A histidine held between two prolines sits in a loop of the target, a bacterial nuclear transport factor 2 family protein. Nearby lie a methionine-bearing helix, hydrophobic strand residues and a loop carrying an aspartate. The binder is a nanobody that meets this surface through CDR3 and part of CDR2. Every structure and outcome here is computed, not measured.

Target: MSDTTTDALREITEARAIEILKAKYFRLLDTKQWDAWRALFTDDFEGTYEGPHPDIQFSSADEMVAMNRKMLADASTVHHGHTPEIDLTGADTATGIWAMVDIVKLGDGFTGYGHYHDEYRKVNGEWKIAKTHLRRTVVEPGTPREA

Starting nanobody: QVQLQESGGGLVMTGGSLRLSCAVSGRTFDNLDMAWFRQAPGKEREFVSGMLDKLDSTYSADSVKDRFTISRDKTKNTVYLQMNSLKPEDTAVYYCAAVRSSGFLLNLEERFYHYWGQGTQVTVSS

Predicted structure:
Amino acid sequence: MSDTTTDALREITEARAIEILKAKYFRLLDTKQWDAWRALFTDDFEGTYEGPHPDIQFSSADEMVAMNRKMLADASTVHHGHTPEIDLTGADTATGIWAMVDIVKLGDGFTGYGHYHDEYRKVNGEWKIAKTHLRRTVVEPGTPREA
Amino acid sequence: QVQLQESGGGLVMTGGSLRLSCAVSGRTFDNLDMAWFRQAPGKEREFVSGMLDKLDSTYSADSVKDRFTISRDKTKNTVYLQMNSLKPEDTAVYYCAAVRSSGFLLNLEERFYHYWGQGTQVTVSS
């Protein structure tokens, strides 16, 4: 098998593994499986939620999980990502940009639209999320203000 | 039913301070995100400062960031805006606003806020 064919196969296989990782990120968050969700992140994880709202920074996965657990405890949520741009930047490193939508049903609620800018690291043969930067470009009220 | 009433406005010299109060009445002070907006003559109403229901974190617009502080006393059902180092540009009608909290996103646009006070005038003179 040529070096070009082997490289292409690796890229497809690793990209699929990262897609599965991100799919678990969305599902475990929406189903509030907090311990399993925490396990998707590296120990040195950092995160940012940015948008037409104040930025929220997380210096660890534990901090991000604790805040989401507290703030979304009574919410129904949908987090969807799609059309990823995945780049294998090294043997154990990668990046991903995901178009996304999220829906939060709590109080008046909201729908958000934007992109995840993720960094991934393979740890003991398993891909994990090392950094997440969610950039919401549009946020709409879940309960429109009456005219 | 939530009702909001502002007080504490008035005339103040450049460099002075004021504290605005927003009395919250009705059934549900809990679960409200709170914000202050202002409207200067001939301008659109703009976000000043806000806070989430379940977090101690607050956010203020860049133009007032180091000078204005929002706070809340849940035992008194009151939200405050401490305004320091006032400038003539701060002259406006100040409005208290509220919305049922949707988690940890603080809304910066007036269209997200369902409950509004009548406003209180702040005038900063040279």
């Amino acid at each position: 098998m040529s070096d070009t064919t082997t490289d292409a196969l690796r890229e497809i296989t690793e990209a699929r593994a990262i897609e599965i990782l991100k799919a678990k990120y969305f599902r475990l968050l929406d189903t509030k499986q907090w311990d399993a969700w925490r396990a998707l992140f590296t120990d040195d994880f950092e995160g940012t939620y940015e948008g037409p709202h104040p930025d929220i920074q997380f210096s660890s996965a534990d901090e991000m999980v604790a805040m989401n657990r507290k703030m979304l405890a009574d919410a129904s949520t949908v987090h969807h990502g799609h059309t990823p741009e995945i780049d294998l930047t090294g043997a154990d490193t990668a990046t991903g940009i995901w178009a996304m939508v999220d829906i939060v049903k709590l109080g008046d609620g909201f729908t958000g639209y934007g992109h995840y800018h993720d960094e991934y690291r393979k740890v003991n043969g398993e891909w994990k999320i090392a950094k997440t930067h969610l950039r919401r470009t549009v946020v709409e009220p879940g309960t429109p203000r009456e005219a | 039913q939530v009702q909001l009433q502002e007080s504490g406005g008035g005339l103040v010299m450049t460099g002075g301070s004021l504290r605005l109060s927003c009395a919250v009445s009705g059934r549900t002070f809990d679960n409200l995100d709170m914000a202050w907006f202002r409207q200067a003559p001939g301008k659109e109403r703009e976000f000043v400062s806000g806070m989430l229901d379940k977090l101690d974190s607050t956010y203020s617009a860049d133009s007032v960031k180091d000078r204005f502080t929002i706070s809340r006393d849940k035992t008194k059902n009151t939200v405050y805006l401490q305004m320091n180092s006032l400038k003539p540009e701060d002259t406006a009608v100040y409005y208290c606003a509220a919305v049922r909290s949707s988690g940890f996103l603080l809304n910066l646009e007036e269209r997200f806020y369902h409950y509004w006070g009548q406003g209180t005038q702040v005038t900063v003179s040279s």

Numbering runs sequentially along each chain, not by an antibody scheme. Each trial modifies the incumbent, the best design so far, and is compared with it.

The first trial pairs L108→T with R111→F in CDR3. L108 rests against the target's H53 and P54, while R111 hydrogen-bonds to the target's V139 backbone and forms a salt bridge with E140. The pair is expected to weaken the complex greatly. No reliable binding arrangement emerges, so neither substitution can be singled out.

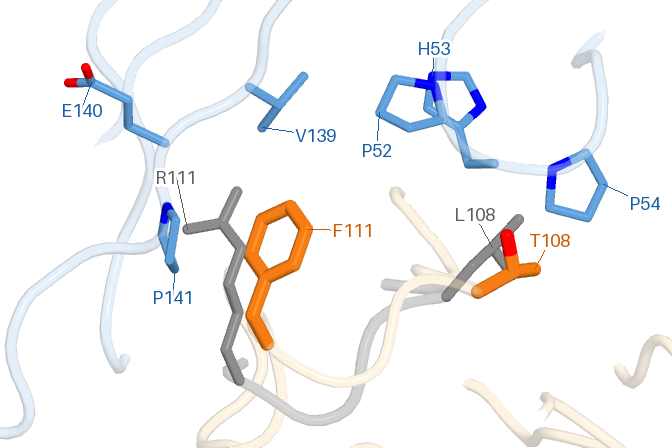
L108→T and R111→F near the target's H53, P54, V139 and E140, with old side chains gray, new ones orange and target residues blue. Here and below, any dashes link polar atoms that lie close in one sampled model; a bond that most other predictions lack is treated as absent in the text.

Next, L106→R replaces a CDR3 leucine lying against the target's P54. Predicted affinity falls. The new residue makes a backbone hydrogen bond to H53 but gives up the proline contact, perhaps a poor trade on this nonpolar ring.

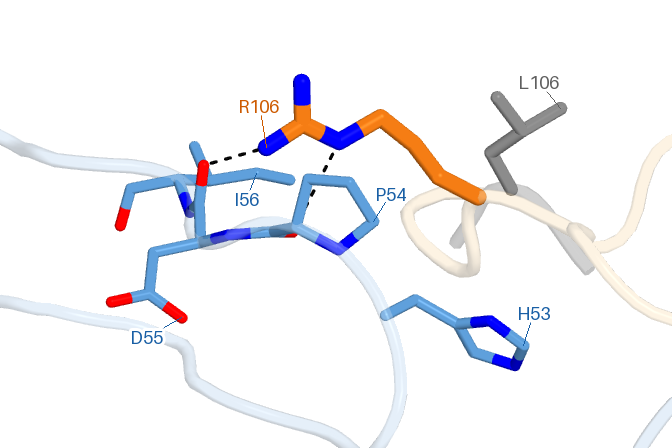
L106→R beside the target's H53 and P54.

L105→R changes the neighboring leucine, which touches the target's H53, F110 and R136. Modelled binding is diminished. Arginine reaches the target's Y49 and hydrogen-bonds to H53, but it leaves F110 and brings positive charge close to R136. Repulsion and lost hydrophobic contact are both plausible costs.

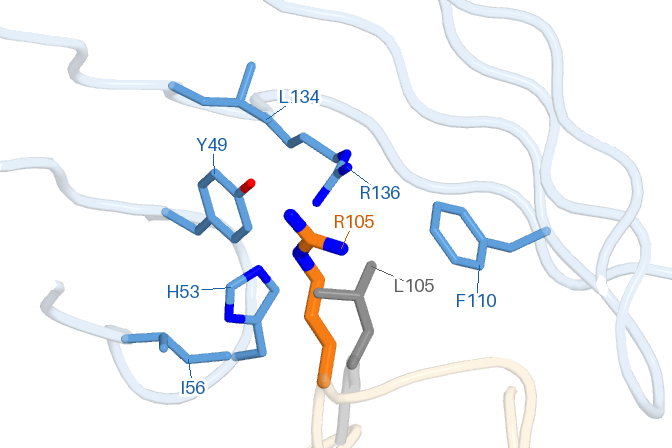
L105→R among the target's Y49, H53, F110 and R136.

Y59→I alters a CDR2 contact with the target's P54, while R111→V replaces the partner of its V139 and E140. This binder is predicted to fall far short of the incumbent. Isoleucine keeps the P54 contact, but valine only grazes P141. Losing arginine's polar bonds may matter, though the two substitutions cannot be separated.

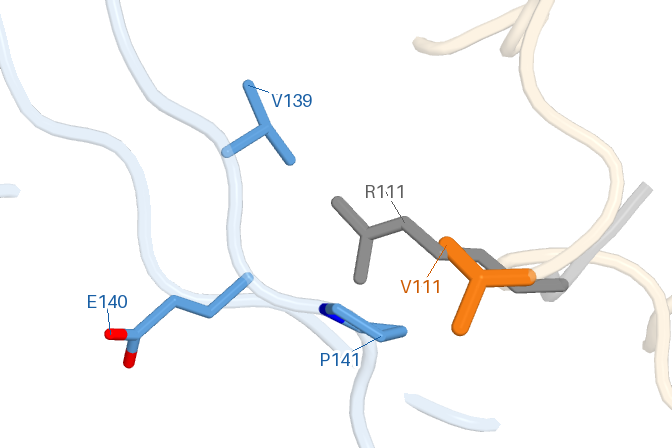
R111→V beside the target's V139, E140 and P141.

F112→L swaps a CDR3 ring lying along the target's V139, E140 and P141 for a smaller side chain. It is expected to strengthen the complex, and it is carried forward. Leucine keeps V139 and P141 and reaches the target's P52. The binder's S102 also gains hydrogen bonds to the target's backbone at L106 and G109, plus contact with F110. Some contacts elsewhere lapse, but leucine may let the loop settle more comfortably.

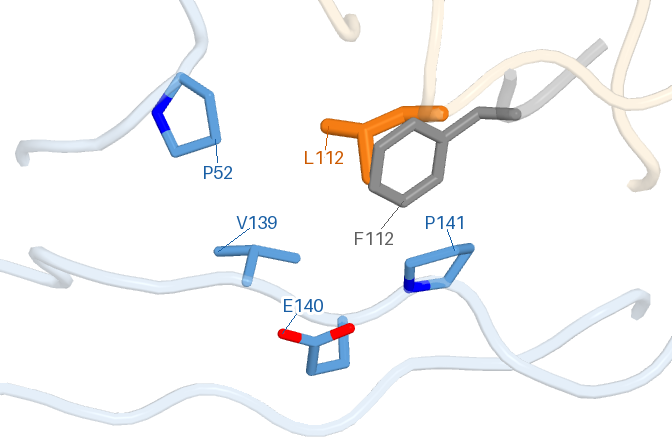
F112→L among the target's P52, V139, E140 and P141.

F104→L comes with H114→T. The binder's F104 nestles among the target's Y49, I56, M67, N68 and M71, while H114 touches its D108, P141 and P144 and hydrogen-bonds to the G142 backbone. Predicted affinity drops steeply, and no dependable complex forms. Leucine may underfill the ring's largely hydrophobic pocket, but the threonine could also be responsible.

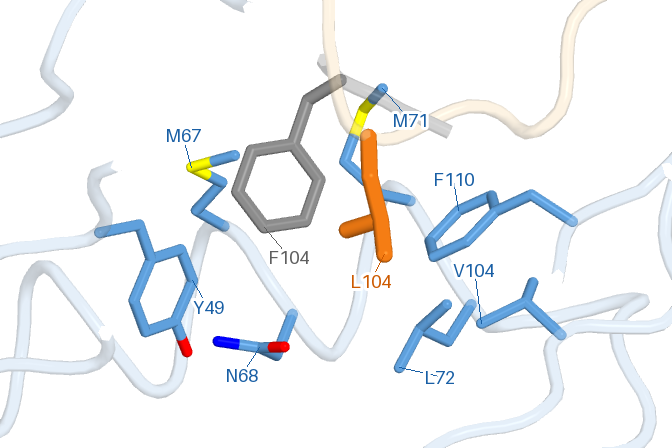
F104→L among the target's Y49, M67, N68 and M71.

Y59→L and L105→A change the binder's contacts with the target's P54 and with its H53 and F110, respectively. Modelled binding is greatly diminished. L59 still meets P54, while A105 touches H53 and I56 but misses F110, and the binder's S102 loses its new bonds. Alanine may be too short, although it is not tested alone.

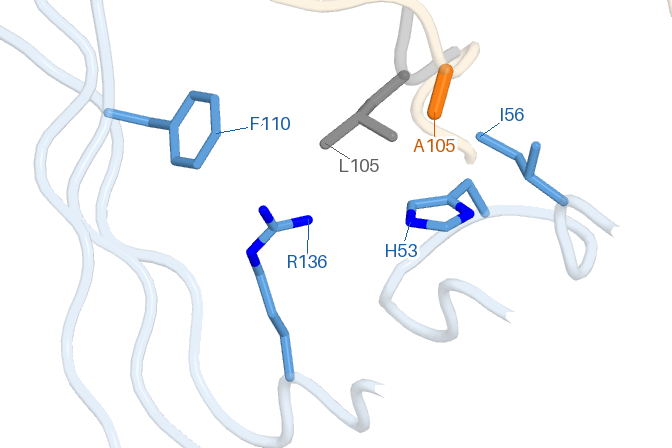
L105→A near the target's H53, I56 and F110.

L106→I rearranges a binder side chain that now only brushes the target's P52, H53 and P54. The variant is predicted to underperform the incumbent. Isoleucine brushes the same residues, yet the binder's S102 loses its hydrogen bonds. Branching next to the backbone may disturb the shape of CDR3.

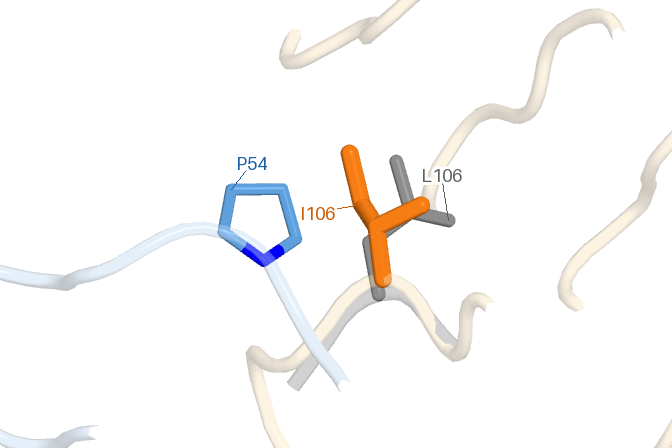
L106→I beside the target's P54.

L105→G removes the side chain that meets the target's H53 and F110. It is expected to weaken the complex. Glycine only skims the target's H53 and I56, and the binder's S102 again loses its bonds. The leucine probably both fills space and steadies the loop.

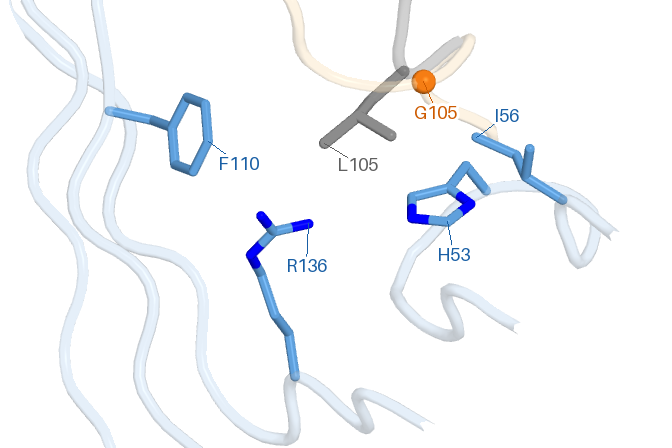
L105→G near the target's H53, I56 and F110.

N107→M replaces a CDR3 asparagine in faint contact with the target's P52. Predicted affinity rises, and the methionine joins L112 in the incumbent. It settles against the target's F110, where a long, flexible, nonpolar side chain likely suits the aromatic surface.

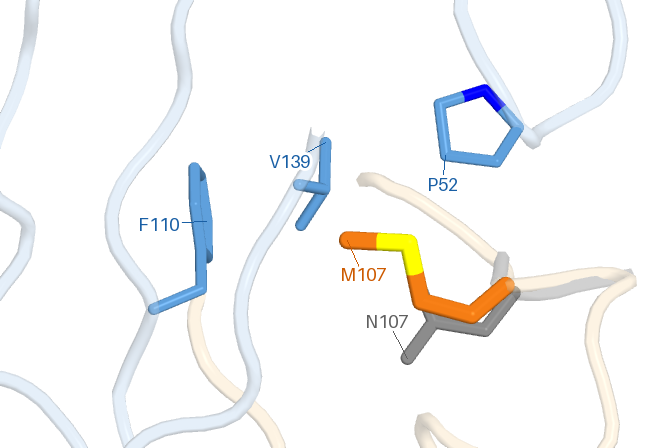
N107→M near the target's P52 and F110.

L105→G returns in this new background, again removing the leucine against the target's H53 and F110. Modelled binding is sharply diminished. Glycine makes only glancing contacts, S102 loses its hydrogen bonds, and the binder's R100 loses its backbone-to-backbone bond with the target's D108. Evidently M107 cannot stand in for the leucine, even though both reach F110.

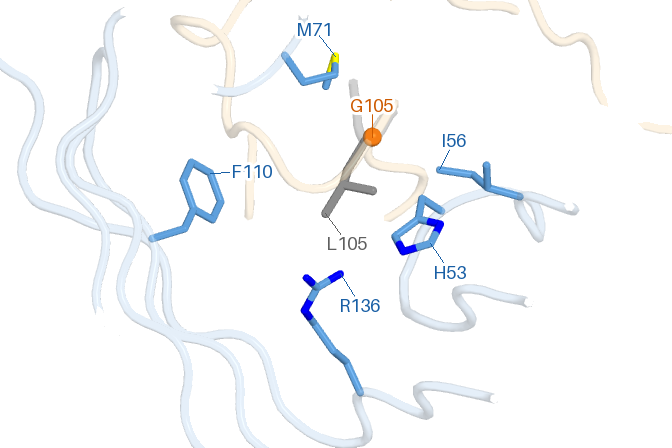
L105→G near the target's H53, I56, M71 and F110.

E109→W enlarges a CDR3 residue resting against the target's P52. This binder is predicted to trail the incumbent by a wide margin. Tryptophan touches the same proline, so the contacts do not explain the loss.

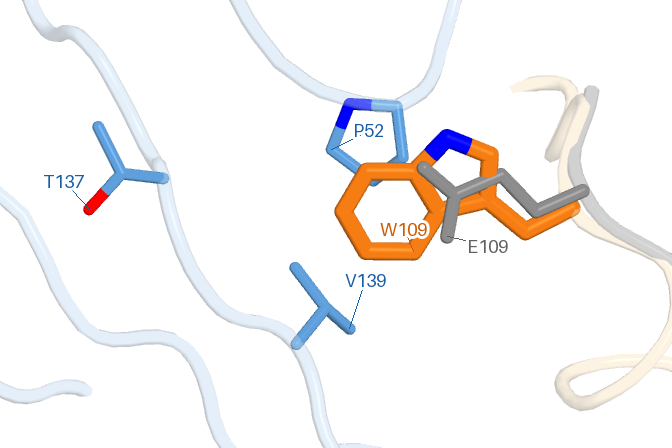
E109→W near the target's P52, T137 and V139.

T28→I changes a CDR1 residue with no lasting hold on the target. It is expected to leave the complex about as strong as before. Isoleucine finds no steady partner either, which probably explains the indifference, and the incumbent keeps threonine.

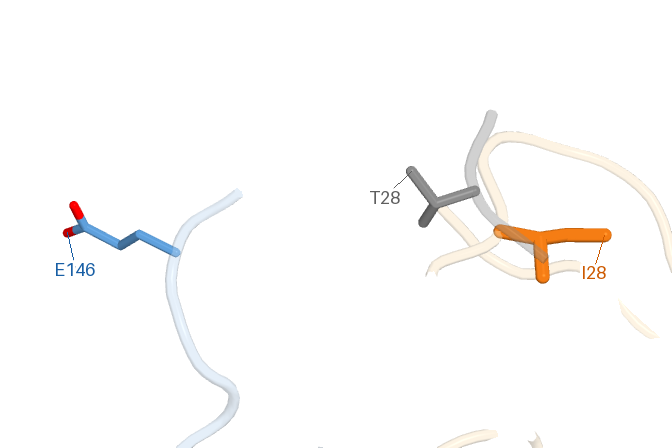
T28→I with the target's E146.

S101→K lengthens a CDR3 residue that lightly touches the target's L106 and G107. Predicted affinity falls steeply. Lysine reaches the target's F110, but the neighboring binder residue S102 loses both backbone partners. A long, charged side chain may push this stretch out of position.

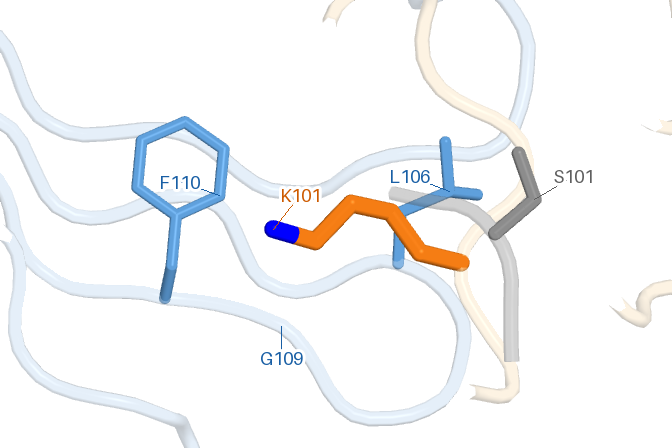
S101→K near the target's L106, G109 and F110.

T28→D and L106→E add negative charge to the binder, the first at a position without steady contacts and the second at the fringe of the target's P52, H53 and P54. Modelled binding is greatly diminished. Aspartate grazes the target's E146 and A147, and glutamate stays at the fringe. The binder's F104 loses the target's I56, and M107 loses F110. CDR3 may have shifted, but either substitution could be the cause.

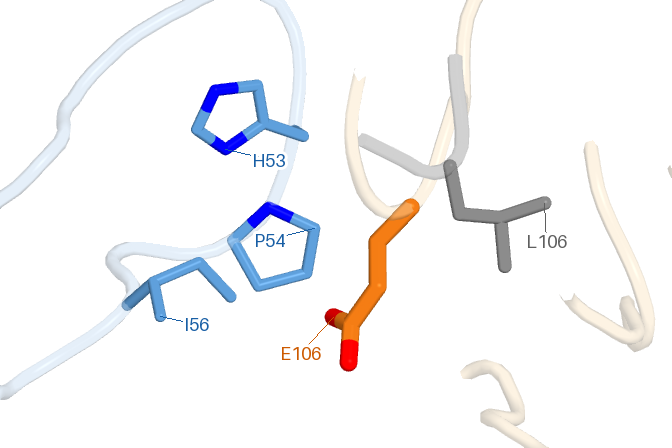
L106→E near the target's H53, P54 and I56.

G103→F adds a ring where the binder only skims the target's M71 and L106. The variant is predicted to underperform the incumbent. Phenylalanine meets the target's M71 and L72, but the binder's R100 and S102 each lose a hydrogen bond, and its F104 leaves N68. Glycine's small size or backbone freedom probably helps its neighbors fit.

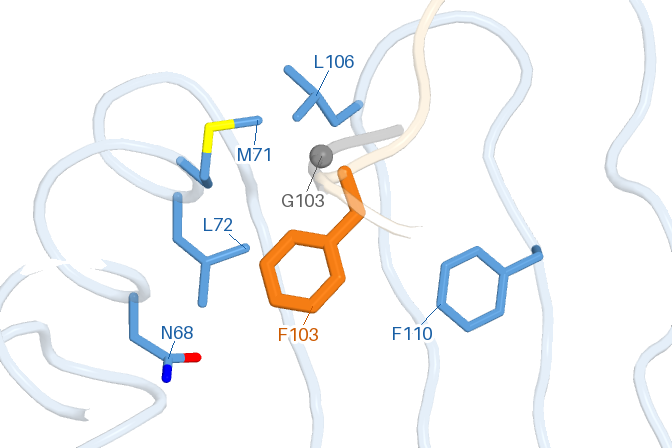
G103→F near the target's N68, M71, L72 and L106.

R111→H is paired with H114→L. The binder's R111 hydrogen-bonds to the target's V139 backbone, while H114 touches its D108 and P144 and bonds to the G142 backbone. The pair is expected to strengthen the complex, and both are kept. Histidine preserves the V139 bond and adds contact with P141. Leucine retains only D108, which the binder's Y115 now touches and hydrogen-bonds to. These gains may outweigh the losses, though the credit cannot be divided.

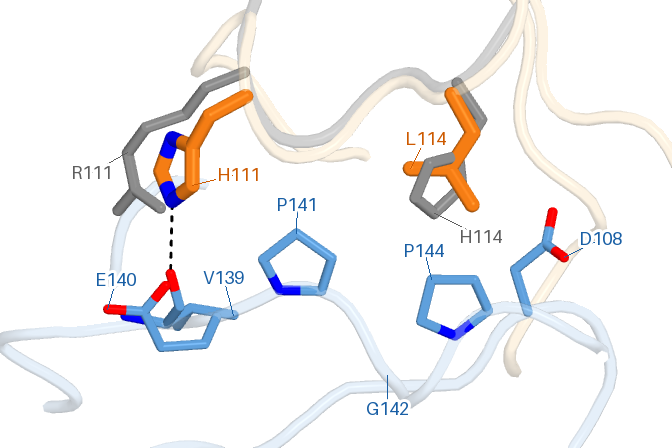
R111→H and H114→L near the target's D108, V139, P141 and G142.

The best design overall therefore carries N107→M, R111→H, F112→L and H114→L. Its modelled interface is confident, and it is predicted to bind far better than the starting nanobody.

Final nanobody: QVQLQESGGGLVMTGGSLRLSCAVSGRTFDNLDMAWFRQAPGKEREFVSGMLDKLDSTYSADSVKDRFTISRDKTKNTVYLQMNSLKPEDTAVYYCAAVRSSGFLLMLEEHLYLYWGQGTQVTVSS

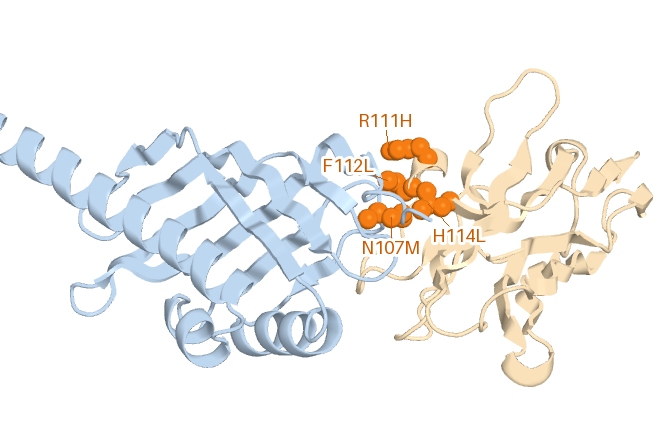
The final complex, with the target pale blue, the binder pale orange and side chains that differ from the start as orange spheres.

Against this target, the predictions favor a hydrophobic CDR3 core. Binder position 105 does best with leucine against the target's H53 and F110, 107 with methionine against F110, and 112 with leucine between P52, V139 and P141. Leucine also beats the alternatives tried at 106, despite its light contact. F104 in the helix-side pocket, L108 and Y59 against P54, and L55 against M67 and M71 complete the nonpolar surface, though none is tested alone.

Around that core, the predictions favor polar groups that meet the target's backbone or its aspartate: the binder's R100 and Y115 at D108, S102 at the backbone of L106 and G109, and a hydrogen-bond donor such as histidine at 111, facing V139 and paired with leucine at 114. They disfavor bulk at binder positions 101, 103 and 109, stripping the side chain from 105, and charge at 105 or 106. A new contact tends to be a poor bargain when it costs the neighboring residues their hydrogen bonds.